Engineer: The target is a colicin immunity domain-containing protein from Actinomycetes.

Target sequence: MAQQLKLVDALLNGSLSGPDFARAWLAERRESLNMGERLREPFDRALNQVFYAIEDYVIDPELREPGDMTDDDLVNCVAAARELIDGLRQ

Starting nanobody, numbered sequentially rather than by an antibody scheme: QVQLVESGGGLVQAGGSLRLSCAASGFISRKGFIYWYRQAPGKEREWVAAISARGRNIEYADSVKGRFTISRDNAKNTVYLQMNSLKPEDTAVYYCYVEDDGEYWGQGTQVTVSA

A model of the two together, with the target as the first chain:
């Protein structure tokens, strides 16, 4: 959780690009699987929204086609997930 | 429900090649990632490669980059791992893994690379 939130904040504040964010997120998710780490519902749902957004996001900009998810679209999806997480922290 | 069956493993000399297949039964995912992992005796499971459901995103572990190629054939519901320039260090049981509406592991296929 803490590392994923750091990645989210870095993307949203502009210090991490969309492609670098996507690669880091996927690497962190794979590491969480290896460590047997479990996330509490509903936090798991919010983090899965980021994962599914990255699935539709073509990481290499040179391979993108018209209609593909843009960097701005990725940022918007991640911001929405952050809002969901913030709403659950009460 | 998804069942995964790996095949294509075997004994090969260093420098050789093998092609692994992961056939999915009942699997109709258009989202998520399909992964190859491997596990040598006495060691923890290690990620090898990933391909997105549409095949547009592909990632490799540094230890195999340039030597292994992951691909998929959606018409056959099958993911492939082409392994070239094999080294004894690649000896392991190779598993495919799917993260979709659940977590699904295959039973594994043994790859043994002799010096």

Analyst: All structures and binding outcomes here are computed predictions, not laboratory measurements.

Engineer: What does Y97R do? The binder's Tyr97, in CDR3, rests against the target's Leu33.

Analyst: It makes no real difference in the prediction, so the starting design stays the running best. Arginine still meets Leu33, probably through its hydrocarbon stem. In the binder's framework, Arg45 gains a hydrogen bond to the target's Asn34, while Tyr37 loses Leu33.

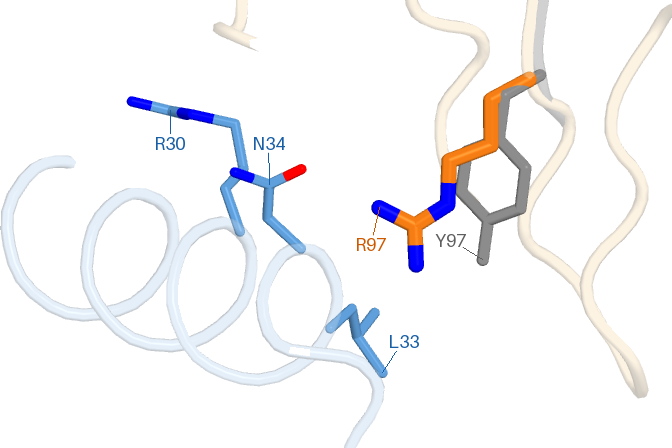
Y97R beside target Arg30, Leu33 and Asn34, with the old side chain gray, the new one orange and target residues blue. The close-ups each come from a single predicted structure, whose polar contacts are dashed; the text counts only contacts that most of the models share.

Engineer: What about G32A+F33Y+Y35R in CDR1? Gly32 grazes the target's Phe51 and Glu55, Phe33 lies against those and Leu26, and Tyr35 against Arg30.

Analyst: That is a large predicted loss, with no reliable binding arrangement, and it is dropped. Placing arginine beside the target's Arg30 could cause repulsion, but the three mutations cannot be separated.

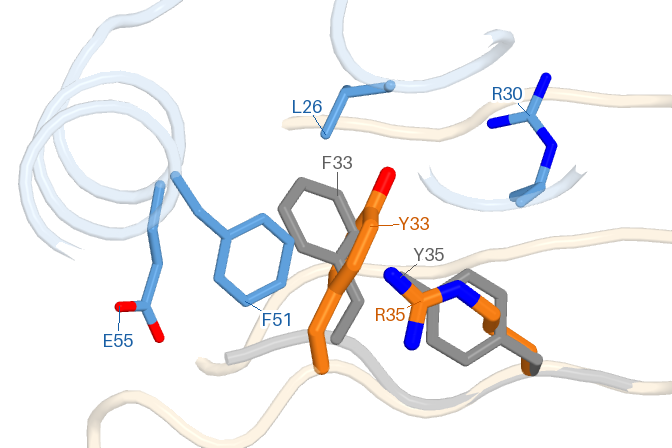
F33Y and Y35R overlaid on the earlier design's pose, near target Leu26, Arg30, Phe51 and Glu55.

Engineer: And D100G? This CDR3 aspartate has no consistent contact with the target.

Analyst: It is predicted to be harmless but no improvement, so it is not kept. The glycine backbone hydrogen-bonds to the target's Tyr52, and binder Tyr37 and Arg45 gain contacts around target Asn34. The acidic side chain seems dispensable.

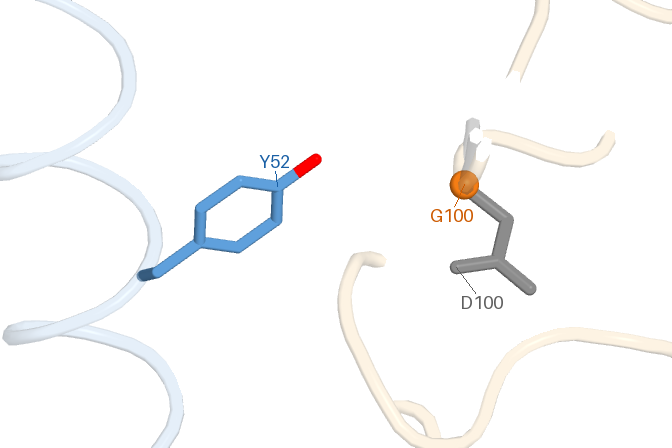
D100G beside target Tyr52.

Engineer: How does F33H+S52N+Y97R fare? Phe33 touches the target's Leu26, Phe51 and Glu55, Tyr97 touches its Leu33, and Ser52 in CDR2 has no steady partner.

Analyst: It comes out ahead in the prediction and becomes the running best. His33 loses Leu26 but hydrogen-bonds to Glu55, Asn52 bonds to that glutamate's backbone, and Arg97 keeps Leu33. Since Y97R alone changed little, the polar contacts around Glu55 are a plausible cause, though neither is isolated.

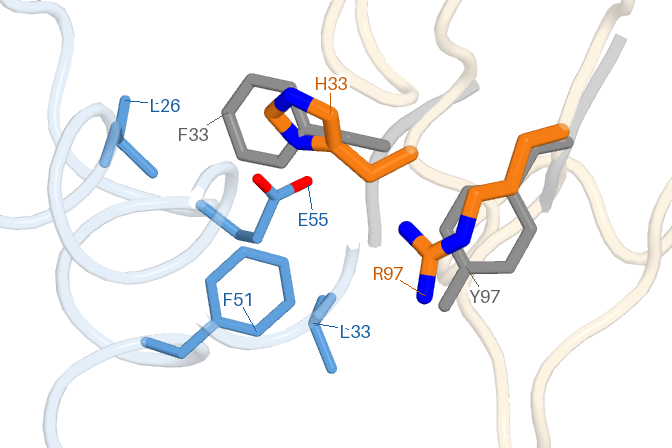
F33H and Y97R with target Leu26, Leu33, Phe51 and Glu55.

Engineer: What happens with K31R? Lys31 in CDR1 makes no lasting target contact.

Analyst: The prediction is essentially unchanged, and lysine stays. Arginine settles against the target's Tyr52, a contact that apparently adds little.

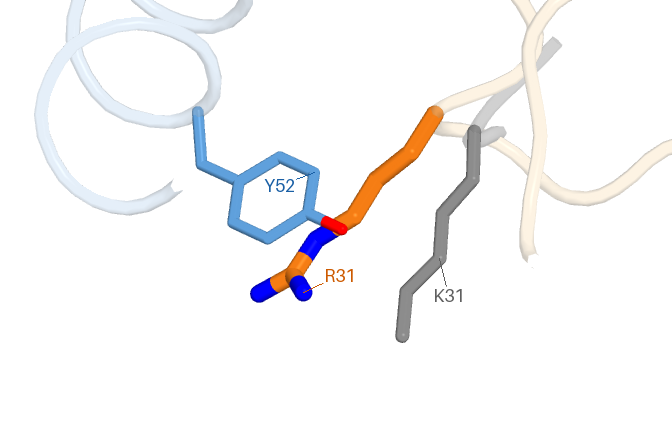
K31R beside target Tyr52.

Engineer: Take R54I+R56D in CDR2. Arg54 now only brushes the target's Asp56. Arg56 lies against the target's Val58, bonds to its Leu63 backbone and forms a salt bridge with Asp68.

Analyst: The variant comes out far behind in the prediction, without a dependable pose, and is discarded. Removing two positive charges and adding a negative one probably suits this acidic part of the target poorly.

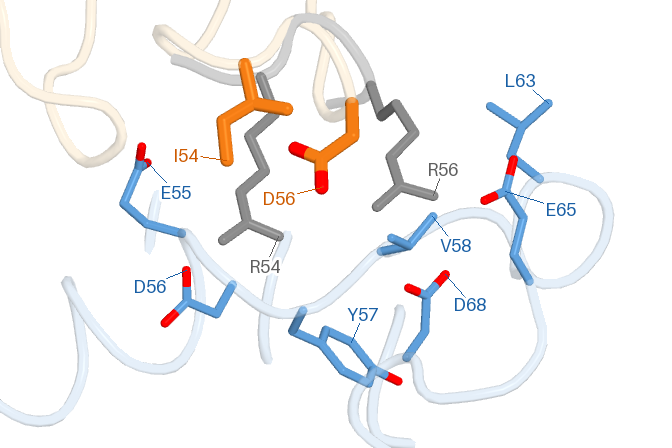
R54I and R56D overlaid on the earlier design's pose, near target Asp56, Val58, Leu63, Glu65 and Asp68.

Engineer: And R56K+D100G? Arg56 has those same contacts, while Asp100 skims the target's Tyr52.

Analyst: This is a predicted gain, and both mutations enter the running best. Lys56 keeps Val58 and the Leu63 backbone bond, adds side-chain packing with Leu63, and pairs with the target's Glu65 instead of Asp68. Gly100 still only skims Tyr52. D100G was neutral earlier, which points toward the lysine's fit, although that was in a different background.

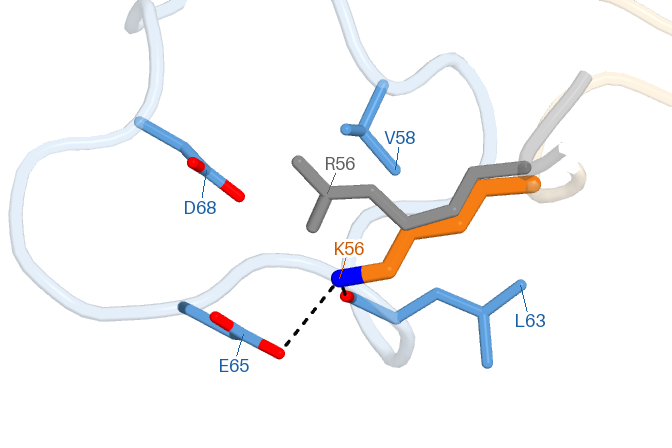
R56K with target Val58, Leu63, Glu65 and Asp68.

Engineer: What of K31S+E99P? Lys31 lightly touches the target's Glu55. Glu99 in CDR3 sits against the target's Phe51 and Arg29, forming a salt bridge with the latter.

Analyst: The pair is predicted to be harmful and is left out. Pro99 keeps only Phe51, Ser31 makes glancing contacts, and binder Arg97 loses target Leu33. The missing salt bridge is a likely cause, though proline may also distort the loop and serine may contribute.

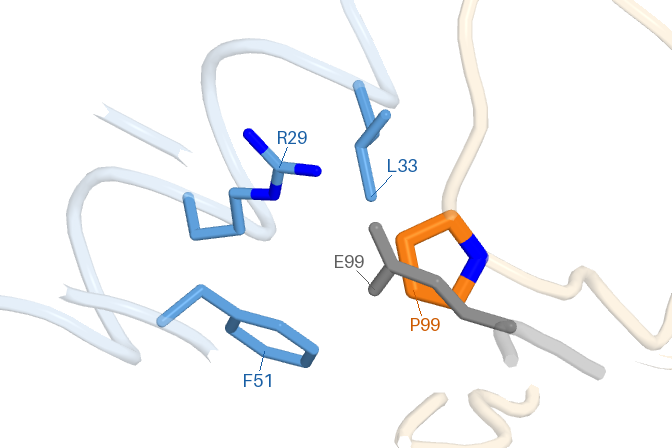
E99P with target Arg29, Leu33 and Phe51.

Engineer: Consider H33Q+K56D+N57R. His33 currently meets the target's Leu26, Phe51 and Glu55, and Lys56 its Val58, Leu63 and Glu65. Asn57 in CDR2 rests on the target's Ile59 and hydrogen-bonds to the backbone there and at Tyr57.

Analyst: The predicted loss is large, with no credible pose, so the running best stands. Aspartate at binder position 56 again faces acidic residues, but losing the ring at 33 or the amide at 57 could matter as much.

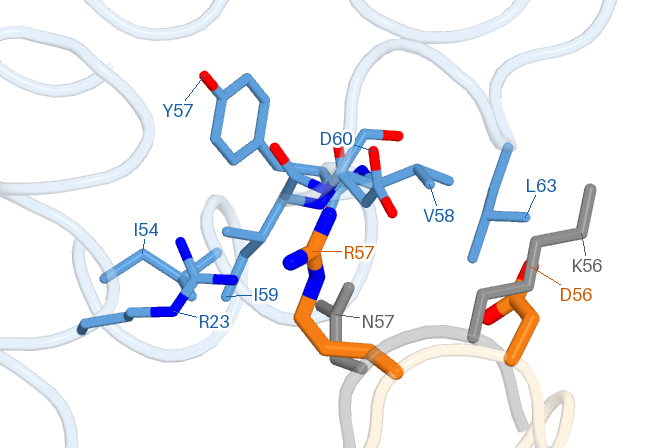
K56D and N57R overlaid on the earlier design's pose, near target Tyr57, Val58, Ile59, Asp60 and Leu63.

Engineer: What about N57G alone, removing the side chain that meets the target's Tyr57 and Ile59?

Analyst: It comes out far behind in the prediction and is rejected. No convincing complex emerges. The asparagine likely anchors CDR2 to the exposed backbone of that target loop, and glycine may also leave CDR2 too flexible.

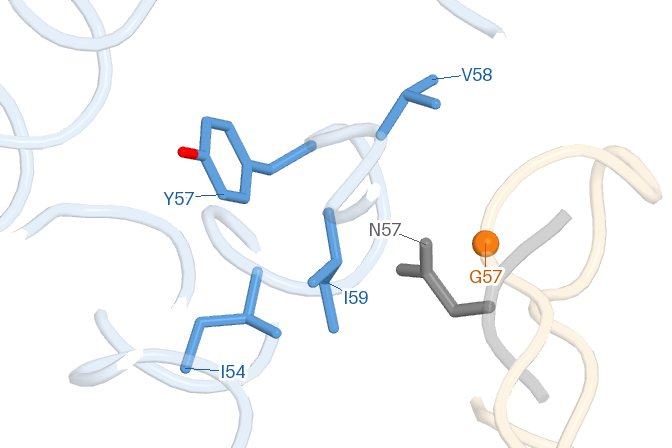
N57G overlaid on the earlier design's pose, near target Ile54, Tyr57, Val58 and Ile59.

Engineer: And N52E? The binder's Asn52 is now in only faint contact with the target's Glu55.

Analyst: That gives a predicted loss, so asparagine stays. Glu52 also just grazes Glu55, and their like charges probably repel. New contacts elsewhere, including binder Lys56 with target Asp68, do not compensate.

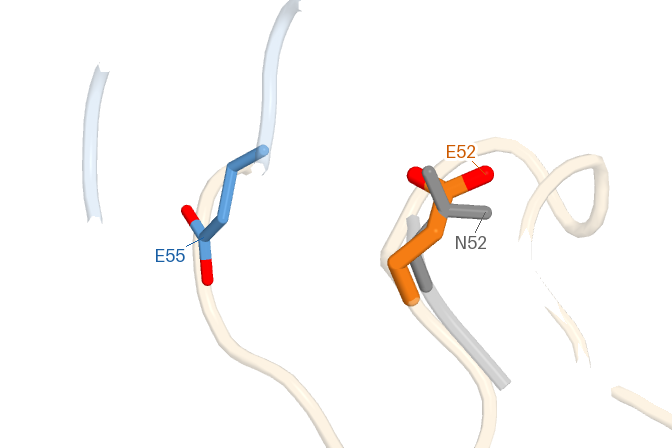
N52E beside target Glu55.

Engineer: How about E99D? Glu99 touches the target's Phe51 and pairs with its Arg29.

Analyst: It is predicted to be helpful, giving a new running best. Aspartate keeps both the salt bridge and Phe51, and binder Arg45 now presses against target Asn34. A shorter acid may hold the charge pair with less flexibility, but the contacts alone do not explain the gain.

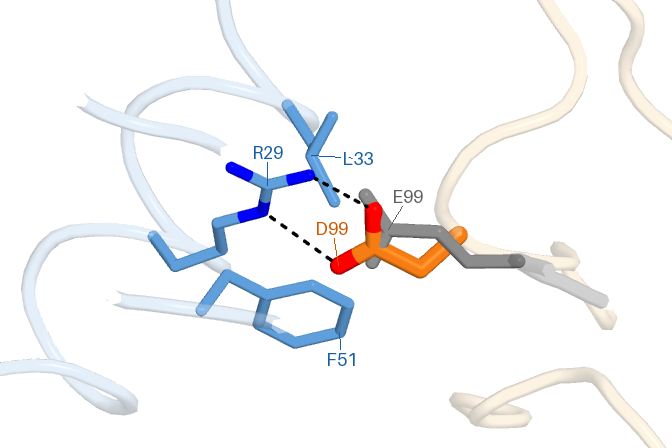
E99D with target Arg29, Leu33 and Phe51.

Engineer: What does H33F do? His33 lies against the target's Leu26, Phe51 and Glu55, hydrogen-bonding to the last.

Analyst: Restoring phenylalanine comes out ahead in the prediction and is carried forward. It touches the same residues without the hydrogen bond, while the binder's Gly32 backbone now bonds to Glu55. Binder Glu59 loses a salt bridge with target Arg30. A nonpolar ring probably suits Leu26 and Phe51 better, which suggests histidine was not the source of the earlier gain.

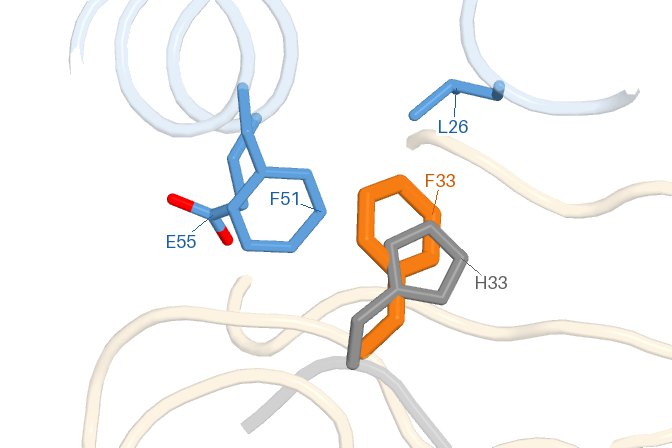
H33F with target Leu26, Phe51 and Glu55.

Engineer: And F33V, at that same patch of target Leu26, Phe51 and Glu55?

Analyst: It is predicted to be very harmful, and phenylalanine remains. Valine reaches only Phe51. Binder Gly32 loses its bond to Glu55, and Asn57 loses one to the target's Ile54 backbone. Being hydrophobic seems insufficient here without a ring's size and reach.

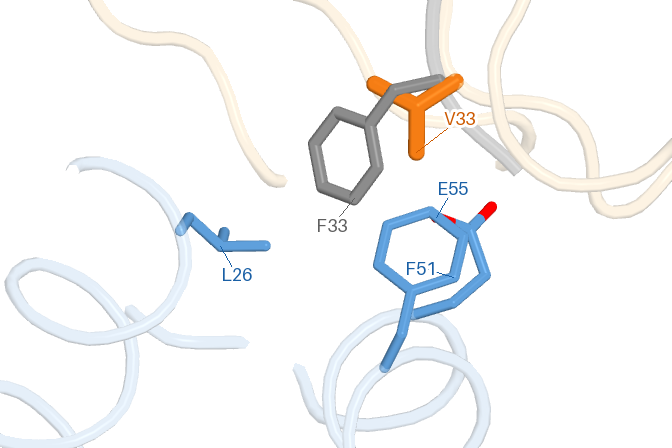
F33V with target Leu26, Phe51 and Glu55.

Engineer: What about E103Q? Glu103 in CDR3 forms a salt bridge with the target's Arg38.

Analyst: The variant comes out level in the prediction and is not adopted. Glutamine loses the bridge and brushes the target's Arg29 and Leu33, while binder Arg97 bonds to the Leu33 backbone. The bridge may be worth little, or the new bond may offset it.

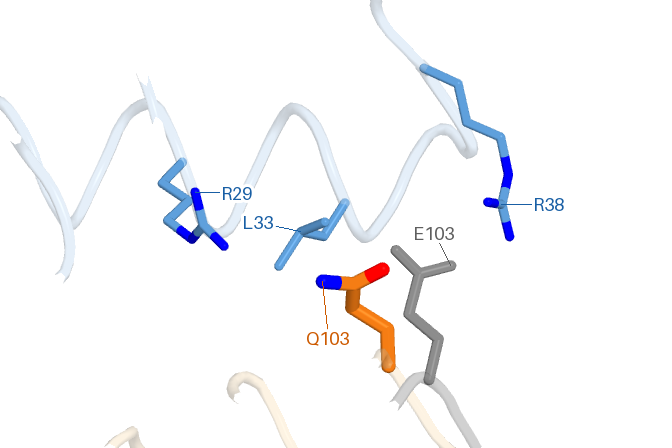
E103Q with target Arg29, Leu33 and Arg38.

Engineer: And K31Y? Lys31 now leans on the target's Tyr52.

Analyst: It comes out behind in the prediction, so lysine is retained. Tyrosine touches both Tyr52 and Glu55, so added contact is not enough. Since arginine was tolerated, positive charge near the target's Glu55 and Asp56 may be what counts.

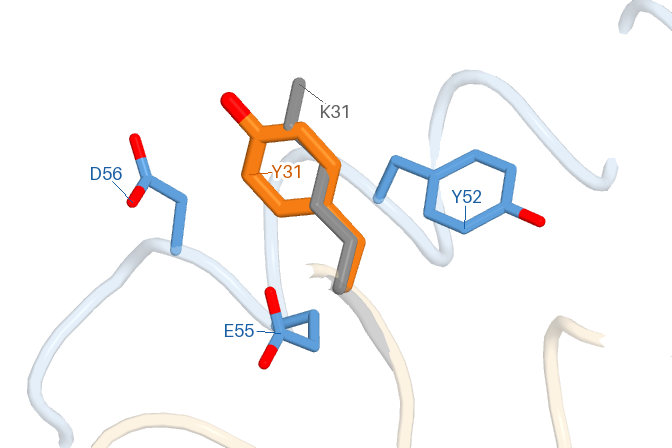
K31Y with target Tyr52, Glu55 and Asp56.

Engineer: How does F33Y+A53S+G100S do? Phe33 covers the target's Leu26, Phe51 and Glu55. Ala53 in CDR2 bonds to Glu55 through its backbone, and Gly100 grazes Phe51 and Tyr52.

Analyst: There is no clear predicted change, and the running best stays. Tyr33 keeps the ring's contacts, Ser53 adds a side-chain bond to Glu55, and the Ser100 backbone bonds to Tyr52. Binder Asn57 loses its bond to target Ile54, however, and Asp99 loses packing against target Arg29, so the effects may cancel.

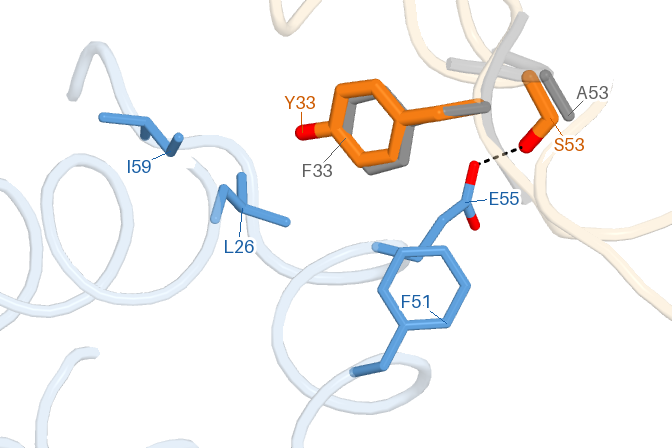
F33Y and A53S with target Leu26, Phe51, Glu55 and Ile59.

Engineer: Which design is best overall?

Analyst: The one carrying S52N+R56K+Y97R+E99D+D100G. It comes out far ahead of the start in the prediction, with a confidently modelled interface.

Its sequence is: QVQLVESGGGLVQAGGSLRLSCAASGFISRKGFIYWYRQAPGKEREWVAAINARGKNIEYADSVKGRFTISRDNAKNTVYLQMNSLKPEDTAVYYCRVDGDGEYWGQGTQVTVSA

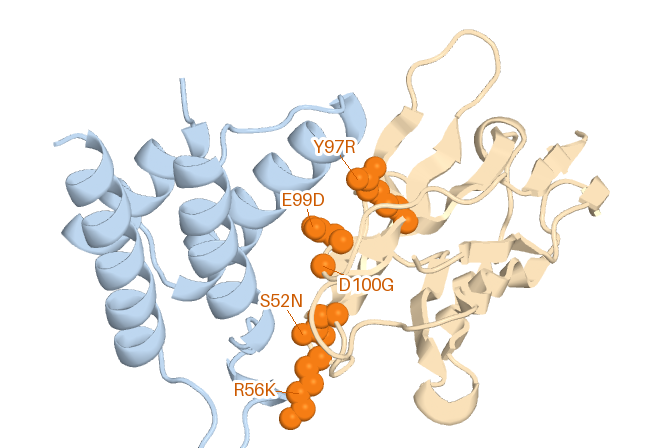
The whole final complex, with the target pale blue, the binder pale orange and side chains that differ from the start as orange spheres.

Engineer: So what does this target want from a binder?

Analyst: The predictions favor an aromatic ring at binder position 33, ideally phenylalanine, against target Leu26 and Phe51, and asparagine at 57 to hold the backbone of target Ile54, Tyr57 and Ile59. Around target Glu55, they favor neutral hydrogen-bond partners, namely binder Asn52 and the backbone at 32 and 53, with a basic residue nearby at 31.

They also favor complementary charges: binder Lys56 and Arg54 toward target Glu65 and Asp68, and a short acid at 99 toward target Arg29. Binder Tyr35, Tyr37, Arg45, Trp47 and Glu59 complete the modelled interface along the helix bearing target Arg23, Arg30 and Asn34, though none was changed on its own. Binder positions 97, 100 and 103 look more forgiving.

The predictions argue against valine at 33, glycine at 57, glutamate at 52 and tyrosine at 31. Aspartate at 56, arginine at 35 and proline at 99 also look risky, though each appears only alongside other mutations.